Researcher: The target is a cold shock protein, from a family known for binding single-stranded nucleic acids, and the binder is a nanobody.

Target sequence: MPTGKVKFFNQDKGFGFITPESGGPDVFVHVSSLEYGDALKEGQSVSYDLGQDRKTGKSKAENVRSL

Starting nanobody: EVQLVESGGGLVQPGGSLRLSCAASGRNTKFAAMAWYRQAPGKGRELVAGINFDGGTKYADSVKGRFTISRDNAKNTLYLQMNSLRPEDTAVYYCAATKEYDSDPLDFEESDMQYWGQGTLVTVSS

Co-folded model of the target and the binder:
């Protein structure tokens, strides 16, 4: 189960990035993918499912949950 | 859990207007996209209008200039204003939403929608 720490989250624009615990590139997260609430805090630990943007193929986080 | 509940359907004469509402409830109602679909008797379900998180909209050609999609994020409600209604607009209208965010504009594929309301009937008849 992927986990990581929130690198930043811009509440006004509704997106941020997660630094994966396992290493590798930062993972995009959109506010629509949060299981609860409407924001994340920098440094917050999260778990998520790894998905892909259908147009770009880049990784994105889905079903994001606070740990 | 997400629930979508449509309202505002009814019987209206040709040339009339109706406003449909879709109230959303759940743990996170910040959807990446929402849309209205409709299904006439004996037909497949088709897109009527969609709106994405950034406010971009798409309309079926058959409703352009007559229907307007909008949403009120404070009330978690999606709207469809239907003007100049025609008998061929008769259908069950469904509210749909997805949390799947893509970087390009959505084409509002029915298979991408995760949540559906139960539908509200609109009948346009003299």
């Amino acid at each position: 189960m992927p986990t990581g720490k929130v690198k930043f989250f811009n509440q006004d624009k509704g997106f941020g990035f997660i630094t994966p615990e396992s290493g590798g590139p930062d993972v995009f997260v959109h506010v629509s993918s949060l299981e609860y609430g409407d924001a994340l805090k920098e440094g917050q630990s999260v778990s998520y499912d790894l998905g892909q943007d259908r147009k770009t193929g880049k990784s994105k986080a889905e079903n994001v949950r606070s740990l | 859990e997400v629930q979508l509940v449509e309202s505002g359907g009814g019987l209206v004469q040709p040339g009339g207007s109706l406003r449909l509402s879709c109230a959303a409830s759940g743990r996170n109602t910040k959807f990446a996209a929402m849309a209205w679909y409709r299904q006439a008797p004996g037909k497949g379900r088709e897109l009527v209008a969609g709106i994405n998180f950034d406010g971009g909209t798409k309309y079926a050609d058959s409703v352009k200039g007559r229907f307007t999609i909008s949403r009120d994020n404070a009330k978690n409600t999606l709207y469809l204003q239907m003007n100049s209604l025609r008998p061929e607009d008769t259908a069950v209208y469904y509210c749909a939403a997805t949390k799947e965010y893509d970087s390009d504009p959505l084409d509002f594929e029915e298979s991408d929608m995760q949540y559906w309301g139960q539908g509200t009937l609109v009948t346009v008849s003299s």

What is the site like?

Modeller: It centres on target strands carrying the rings of F17, F28 and H30, with polar S32 and S33 nearby and a charged stretch that includes D53, R54, K55 and K60. All structures and outcomes here are computed, not measured, with each effect coming from a comparison of predicted interfaces.

Researcher: Each mutant is compared with its parent, the best design so far. What do A32Y in CDR1 and Y101F and S111E in CDR3 do together?

Modeller: Those numbers run sequentially along the chain. The starting nanobody has no reliable placement on the target, so its residues have no assignable contacts. The calculation disfavors this mutant, whose placement is also uncertain.

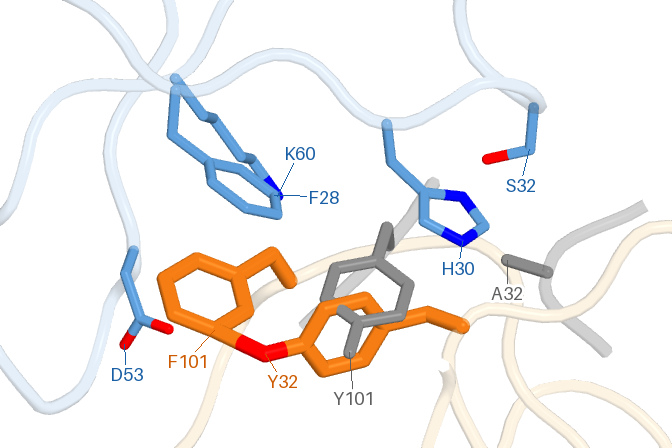
Y101F and A32Y near target F28, H30 and S32, with old side chains gray, new ones orange and target residues blue. These views use one predicted model apiece and draw its polar contacts as dashes; some don't hold up in repeat predictions, and the text doesn't count them.

Researcher: What about N28Y, putting an aromatic ring in CDR1?

Modeller: It is disfavored, with no dependable pose to explain why.

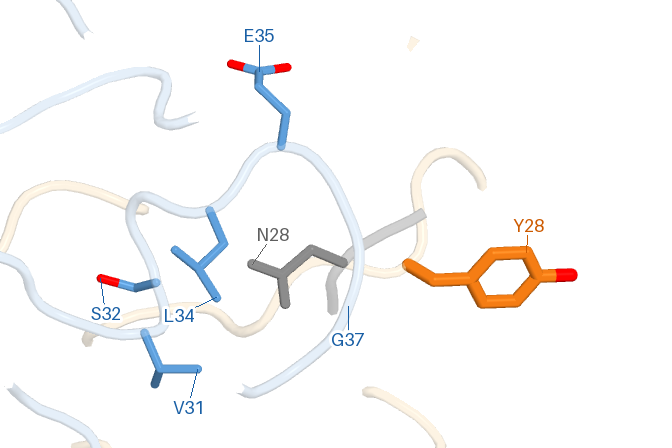
N28Y with target V31, L34 and E35.

Researcher: And S103R, adding a positive charge to CDR3?

Modeller: The calculation disfavors it, and no partner for the arginine can be identified.

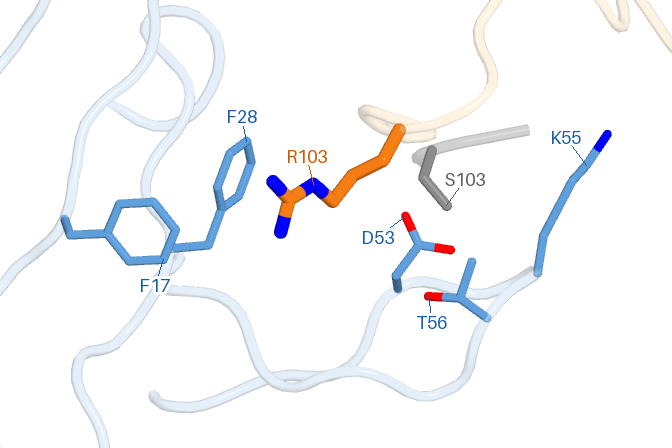
S103R with target F17, F28 and D53.

Researcher: How does N28H fare?

Modeller: Histidine is disfavored there, as tyrosine is. The docking remains unresolved.

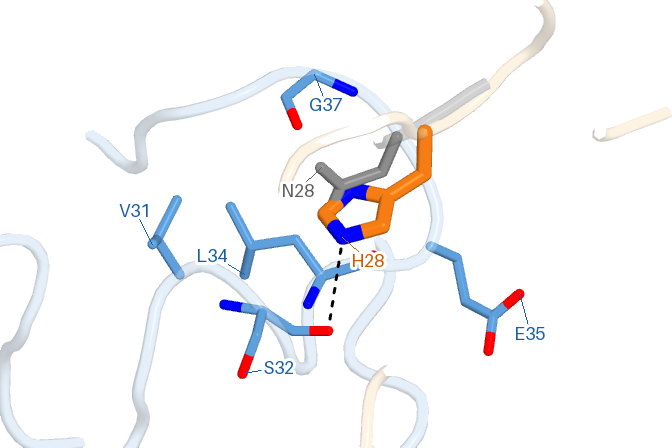
N28H with target V31, L34 and E35.

Researcher: S103W trades a small side chain for the largest. What happens?

Modeller: The trade is disfavored. Although the site has aromatic rings, adding one here does not settle the binder against them.

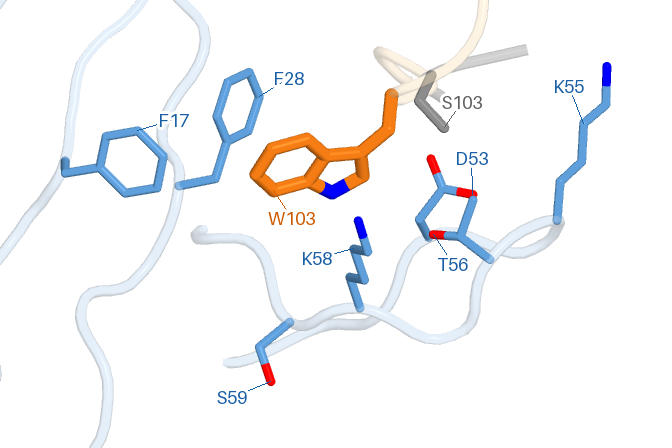
S103W with target F17, F28 and K58.

Researcher: What about R27M, E100H and Y101Q together?

Modeller: The calculation favors the parent. Without trustworthy contacts, I cannot say why.

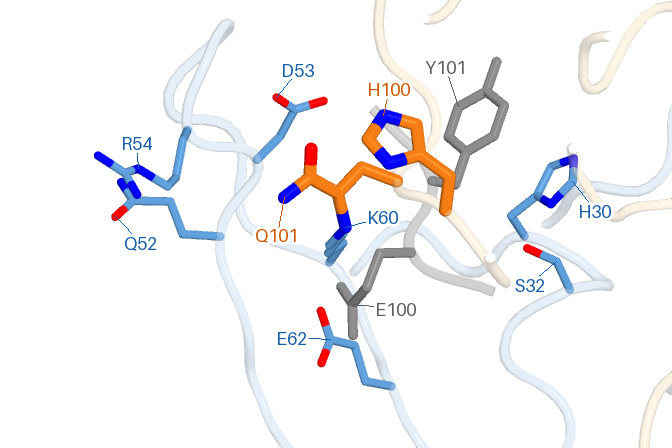
Y101Q and E100H with target H30, R54 and K60.

Researcher: And F53V, removing a ring from CDR2?

Modeller: Valine is disfavored, and the binder's position stays in doubt.

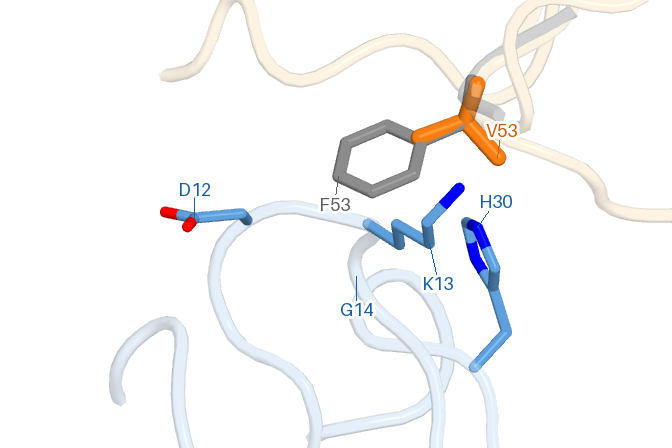
F53V with target K13, G14 and H30, the old binder laid onto the new pose.

Researcher: R27L replaces a CDR1 charge with a hydrophobic group. How does it compare?

Modeller: It comes out disfavored, again without a credible pose.

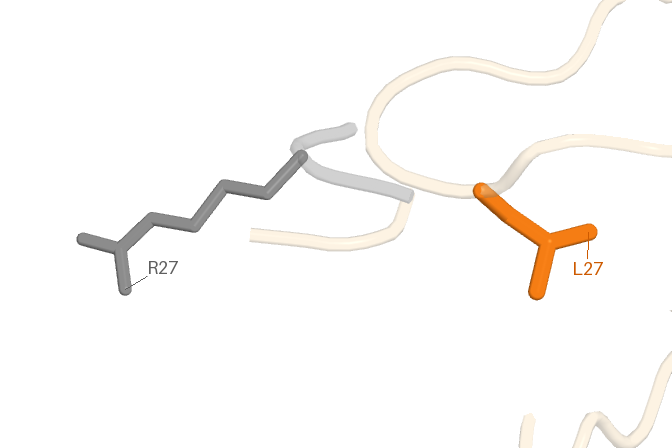
R27L, the old binder laid onto the new pose, with no target residue close enough to draw.

Researcher: What if R27G removes that side chain entirely?

Modeller: The calculation disfavors glycine too, and offers no structural explanation.

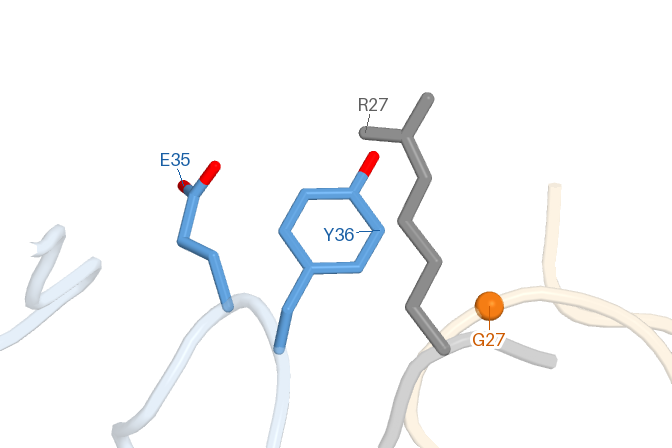
R27G with target E35 and Y36.

Researcher: What comes of combining N28L, F53Q and S103Y?

Modeller: This change to all three CDRs is disfavored and leaves the docking uncertain. The starting nanobody remains the parent.

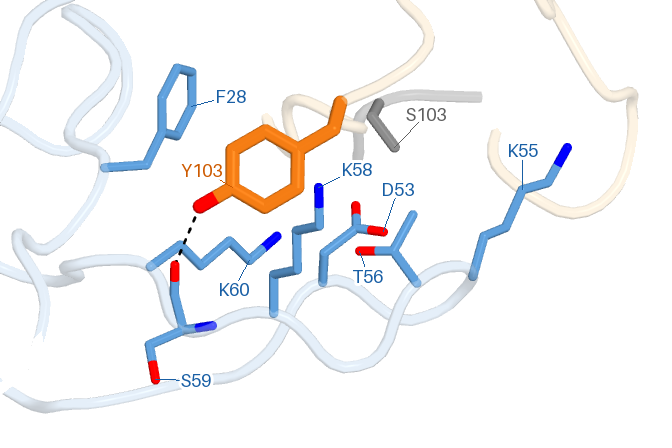
S103Y with target F28, D53 and K55.

Researcher: And combining Y101N, S103R and D112E?

Modeller: This change to CDR3 is favored and becomes the parent, now with a well-defined pose. Binder N101 rests against target H30 and hydrogen-bonds to S32 and S33, while its backbone bonds to target K60. Binder R103 lies against target F17, F28 and the similarly charged K58, with its backbone bonded to target D53. Binder E112 only grazes target R54.

Asparagine's short amide plausibly suits the serine hydroxyls, and S103R alone is disfavored. Still, no mutant isolates Y101N, so the credit belongs to the combination.

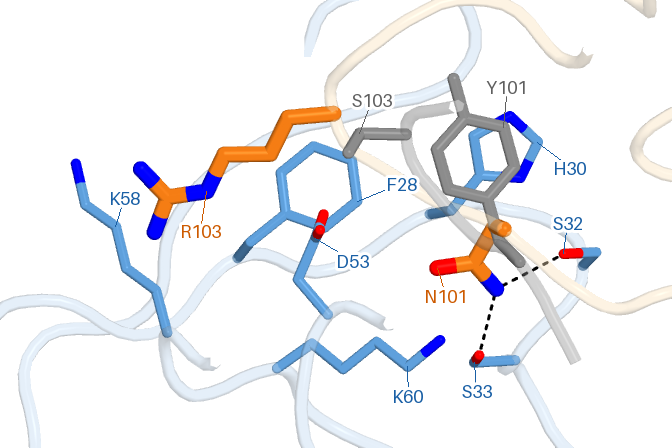
Y101N and S103R with target F28, H30, S32 and S33.

Researcher: What does D102S do?

Modeller: In the parent, D102 forms a salt bridge with target K60 and a hydrogen bond to the backbone of target R54, but presses against the negative target D53. The calculation strongly favors serine, which is carried forward. S102 hydrogen-bonds to target D53 and contacts K55, and binder D104 gains contact with target T56. Replacing charge repulsion with a hydrogen bond probably outweighs the lost salt bridge.

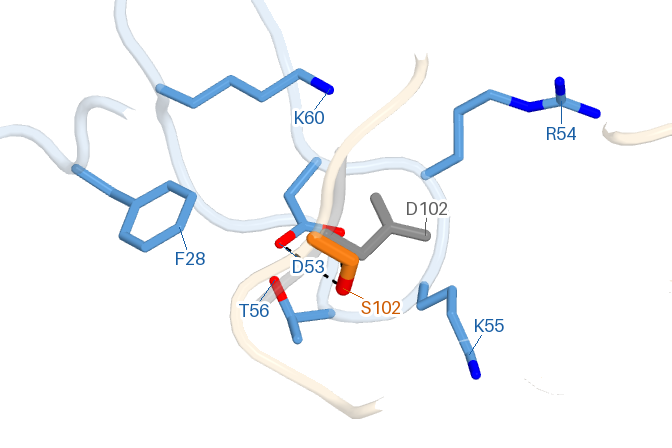
D102S with target D53, R54, K55 and K60.

Researcher: And S102T, where serine touches target D53 and K55?

Modeller: The calculation is essentially indifferent, so serine stays. Threonine keeps both interactions, presumably because it is also small and has a hydroxyl. Binder R103 loses contact with target F17, and binder P105 loses its backbone bond to target K55, suggesting that neither is essential.

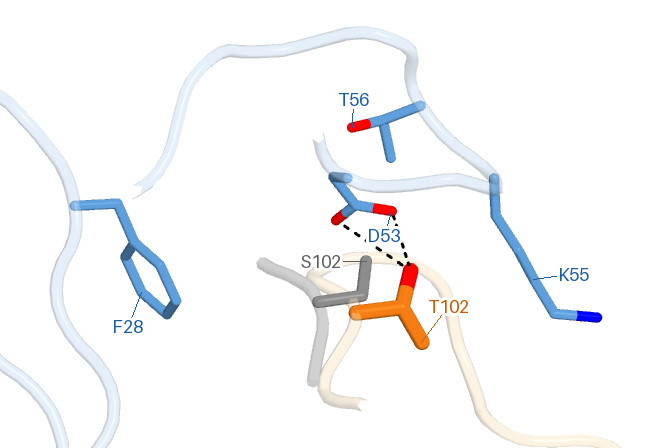
S102T with target D53, K55 and T56.

Researcher: What about P105R, further along CDR3?

Modeller: The parent's proline has that backbone hydrogen bond to target K55. Arginine is neither favored nor disfavored, and is not kept. It merely brushes K55, another hint that the bond matters little.

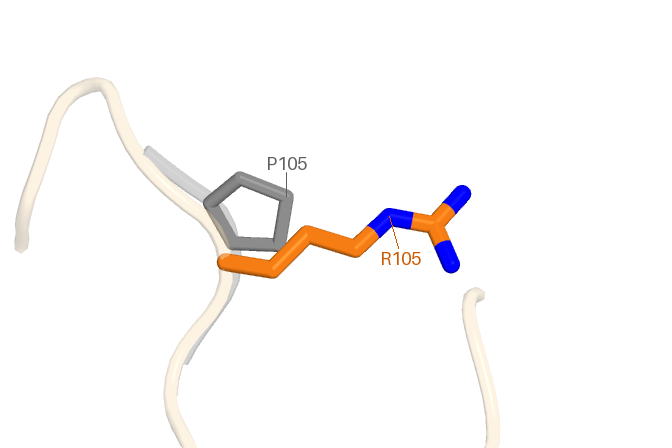
P105R, with no target residue close enough to draw.

Researcher: How do N28Y, R103W and P105Q fare together?

Modeller: Binder N28 skims target L34 and E35, R103 meets target F17, F28, K58 and D53, and P105 bonds to target K55. The calculation disfavors this mutant. Y28 finds no lasting contact, and Q105 keeps the backbone bond. W103 retains arginine's partners, removes the like-charge pairing and adds a hydrogen bond to the backbone of target S59. These contacts do not explain the result, and no single mutation can be blamed.

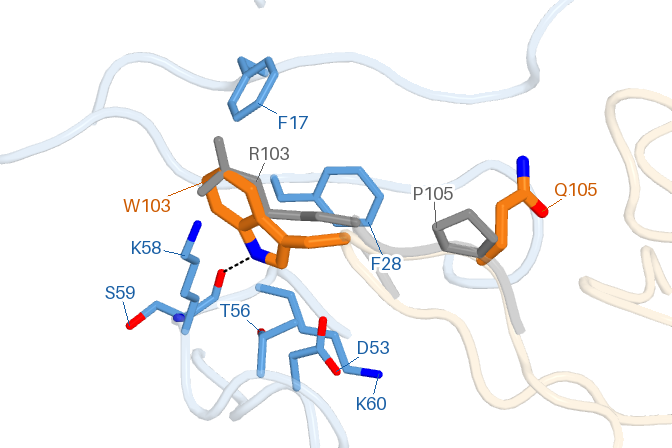
R103W and P105Q with target F17, F28, K58 and S59.

Researcher: What does F53Y do in CDR2?

Modeller: The phenylalanine sits against target K13, G14, H30 and V31. Tyrosine is favored and joins the parent. It touches the same residues, so the contacts leave the gain unexplained. Its hydroxyl may suit this partly polar patch while the ring preserves the packing.

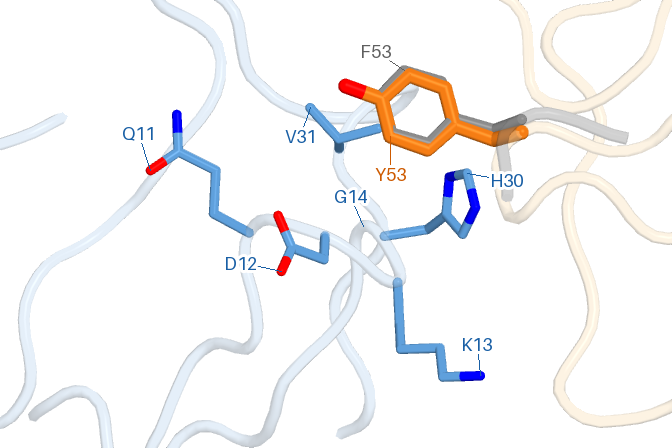
F53Y with target K13, G14, H30 and V31.

Researcher: And D54L, next door?

Modeller: Binder D54 only lightly touches target D12 and K13. Leucine is strongly disfavored, so aspartate stays. The mutant can no longer be placed reliably. Perhaps the negative charge complements K13, or aspartate supports the CDR2 turn. Sparse contact does not make a residue safe to replace.

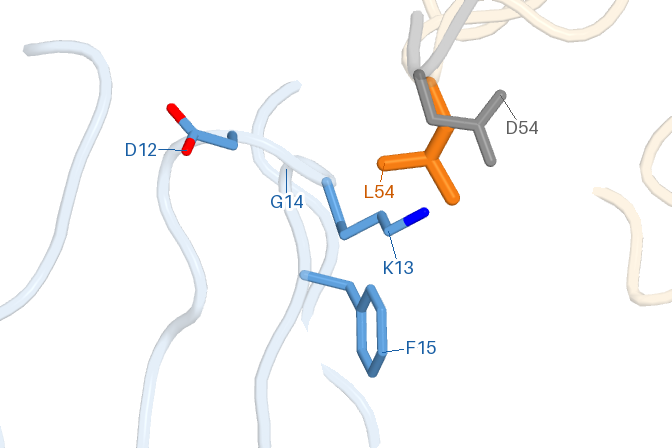
D54L with target D12, K13 and G14, the mutant laid onto the parent's pose.

Researcher: What about N28P, R103N and D104E together?

Modeller: In this parent, N28 hydrogen-bonds to the backbone of target L34. R103 still meets target F17, F28, K58 and D53, and D104 lies against target K55 and T56. The calculation favors the mutant, and all three mutations are carried forward.

N103 keeps the F28 contact and the backbone bond to D53, and E104 keeps its predecessor's partners. P28 has no stable contact, binder K30 loses packing against target G37 and D38, and binder P105 loses its bond to target K55. Relief of repulsion from target K58 or a stiffer CDR1 might compensate, but the effects cannot be separated.

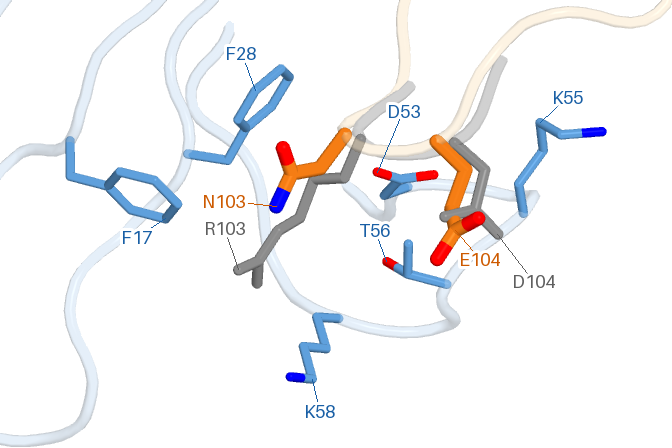
R103N and D104E with target F28, D53, K55 and T56.

Researcher: And S102T, N103S and D107G together?

Modeller: Binder S102 bonds to target D53 and touches K55, N103 meets target F28 and D53, and D107 forms a salt bridge with target K55. This mutant is strongly disfavored, so the parent stands. T102 touches D53 and K55 but lacks the hydrogen bond, while S103 keeps asparagine's contacts and adds its own bond to D53. G107 hardly reaches K55.

The lost salt bridge and glycine's flexibility are plausible causes. S102T alone is neutral in an earlier parent, but there it keeps its hydrogen bond, so D107G cannot take sole blame.

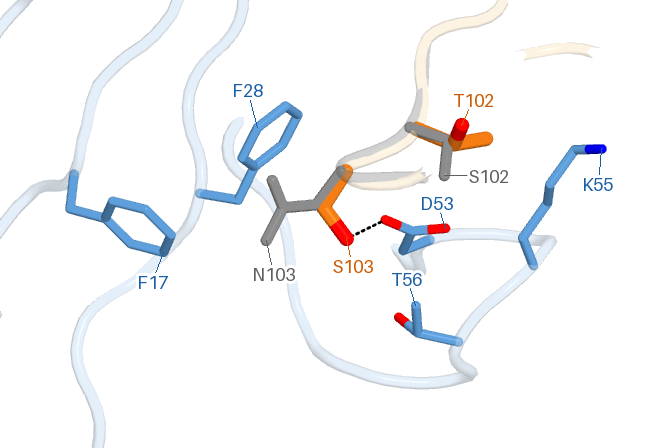
N103S and S102T with target F28, D53 and K55.

Researcher: Which design is best overall?

Modeller: The one carrying N28P, F53Y, Y101N, D102S, S103N, D104E and D112E. The calculation strongly favors it over the start and predicts its interface with confidence.

Final nanobody: EVQLVESGGGLVQPGGSLRLSCAASGRPTKFAAMAWYRQAPGKGRELVAGINYDGGTKYADSVKGRFTISRDNAKNTLYLQMNSLRPEDTAVYYCAATKENSNEPLDFEESEMQYWGQGTLVTVSS

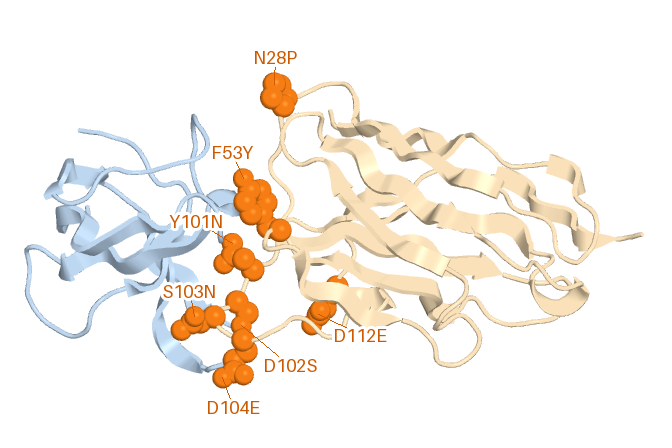
The final complex, with the target pale blue, the binder pale orange and side chains that differ from the start as orange spheres.

Researcher: So what does this target want from a binder?

Modeller: The predictions favor a CDR3 with compact polar residues flanked by acids. Binder N101 bonds to target S32, S33 and K60, a small hydroxyl side chain at 102 pairs with target D53, and N103 rests on target F28. Around them, binder E100 forms salt bridges with target R54 and K60, D107 does so with target K55, and E104 lies against target K55 and T56.

In CDR2, they favor tyrosine at 53 against target K13, G14, H30 and V31, with aspartate at 54 beside K13. Binder K30 adds a hydrogen bond to the backbone of target G37, and the backbone of binder K99 bonds to target S32.

The predictions argue against an acid at binder position 102 and leucine at 54, and less certainly against bulky aromatics at 103 or losing the acid at 107. Acids appear to suit this site where they meet its lysines and arginine without crowding target D53.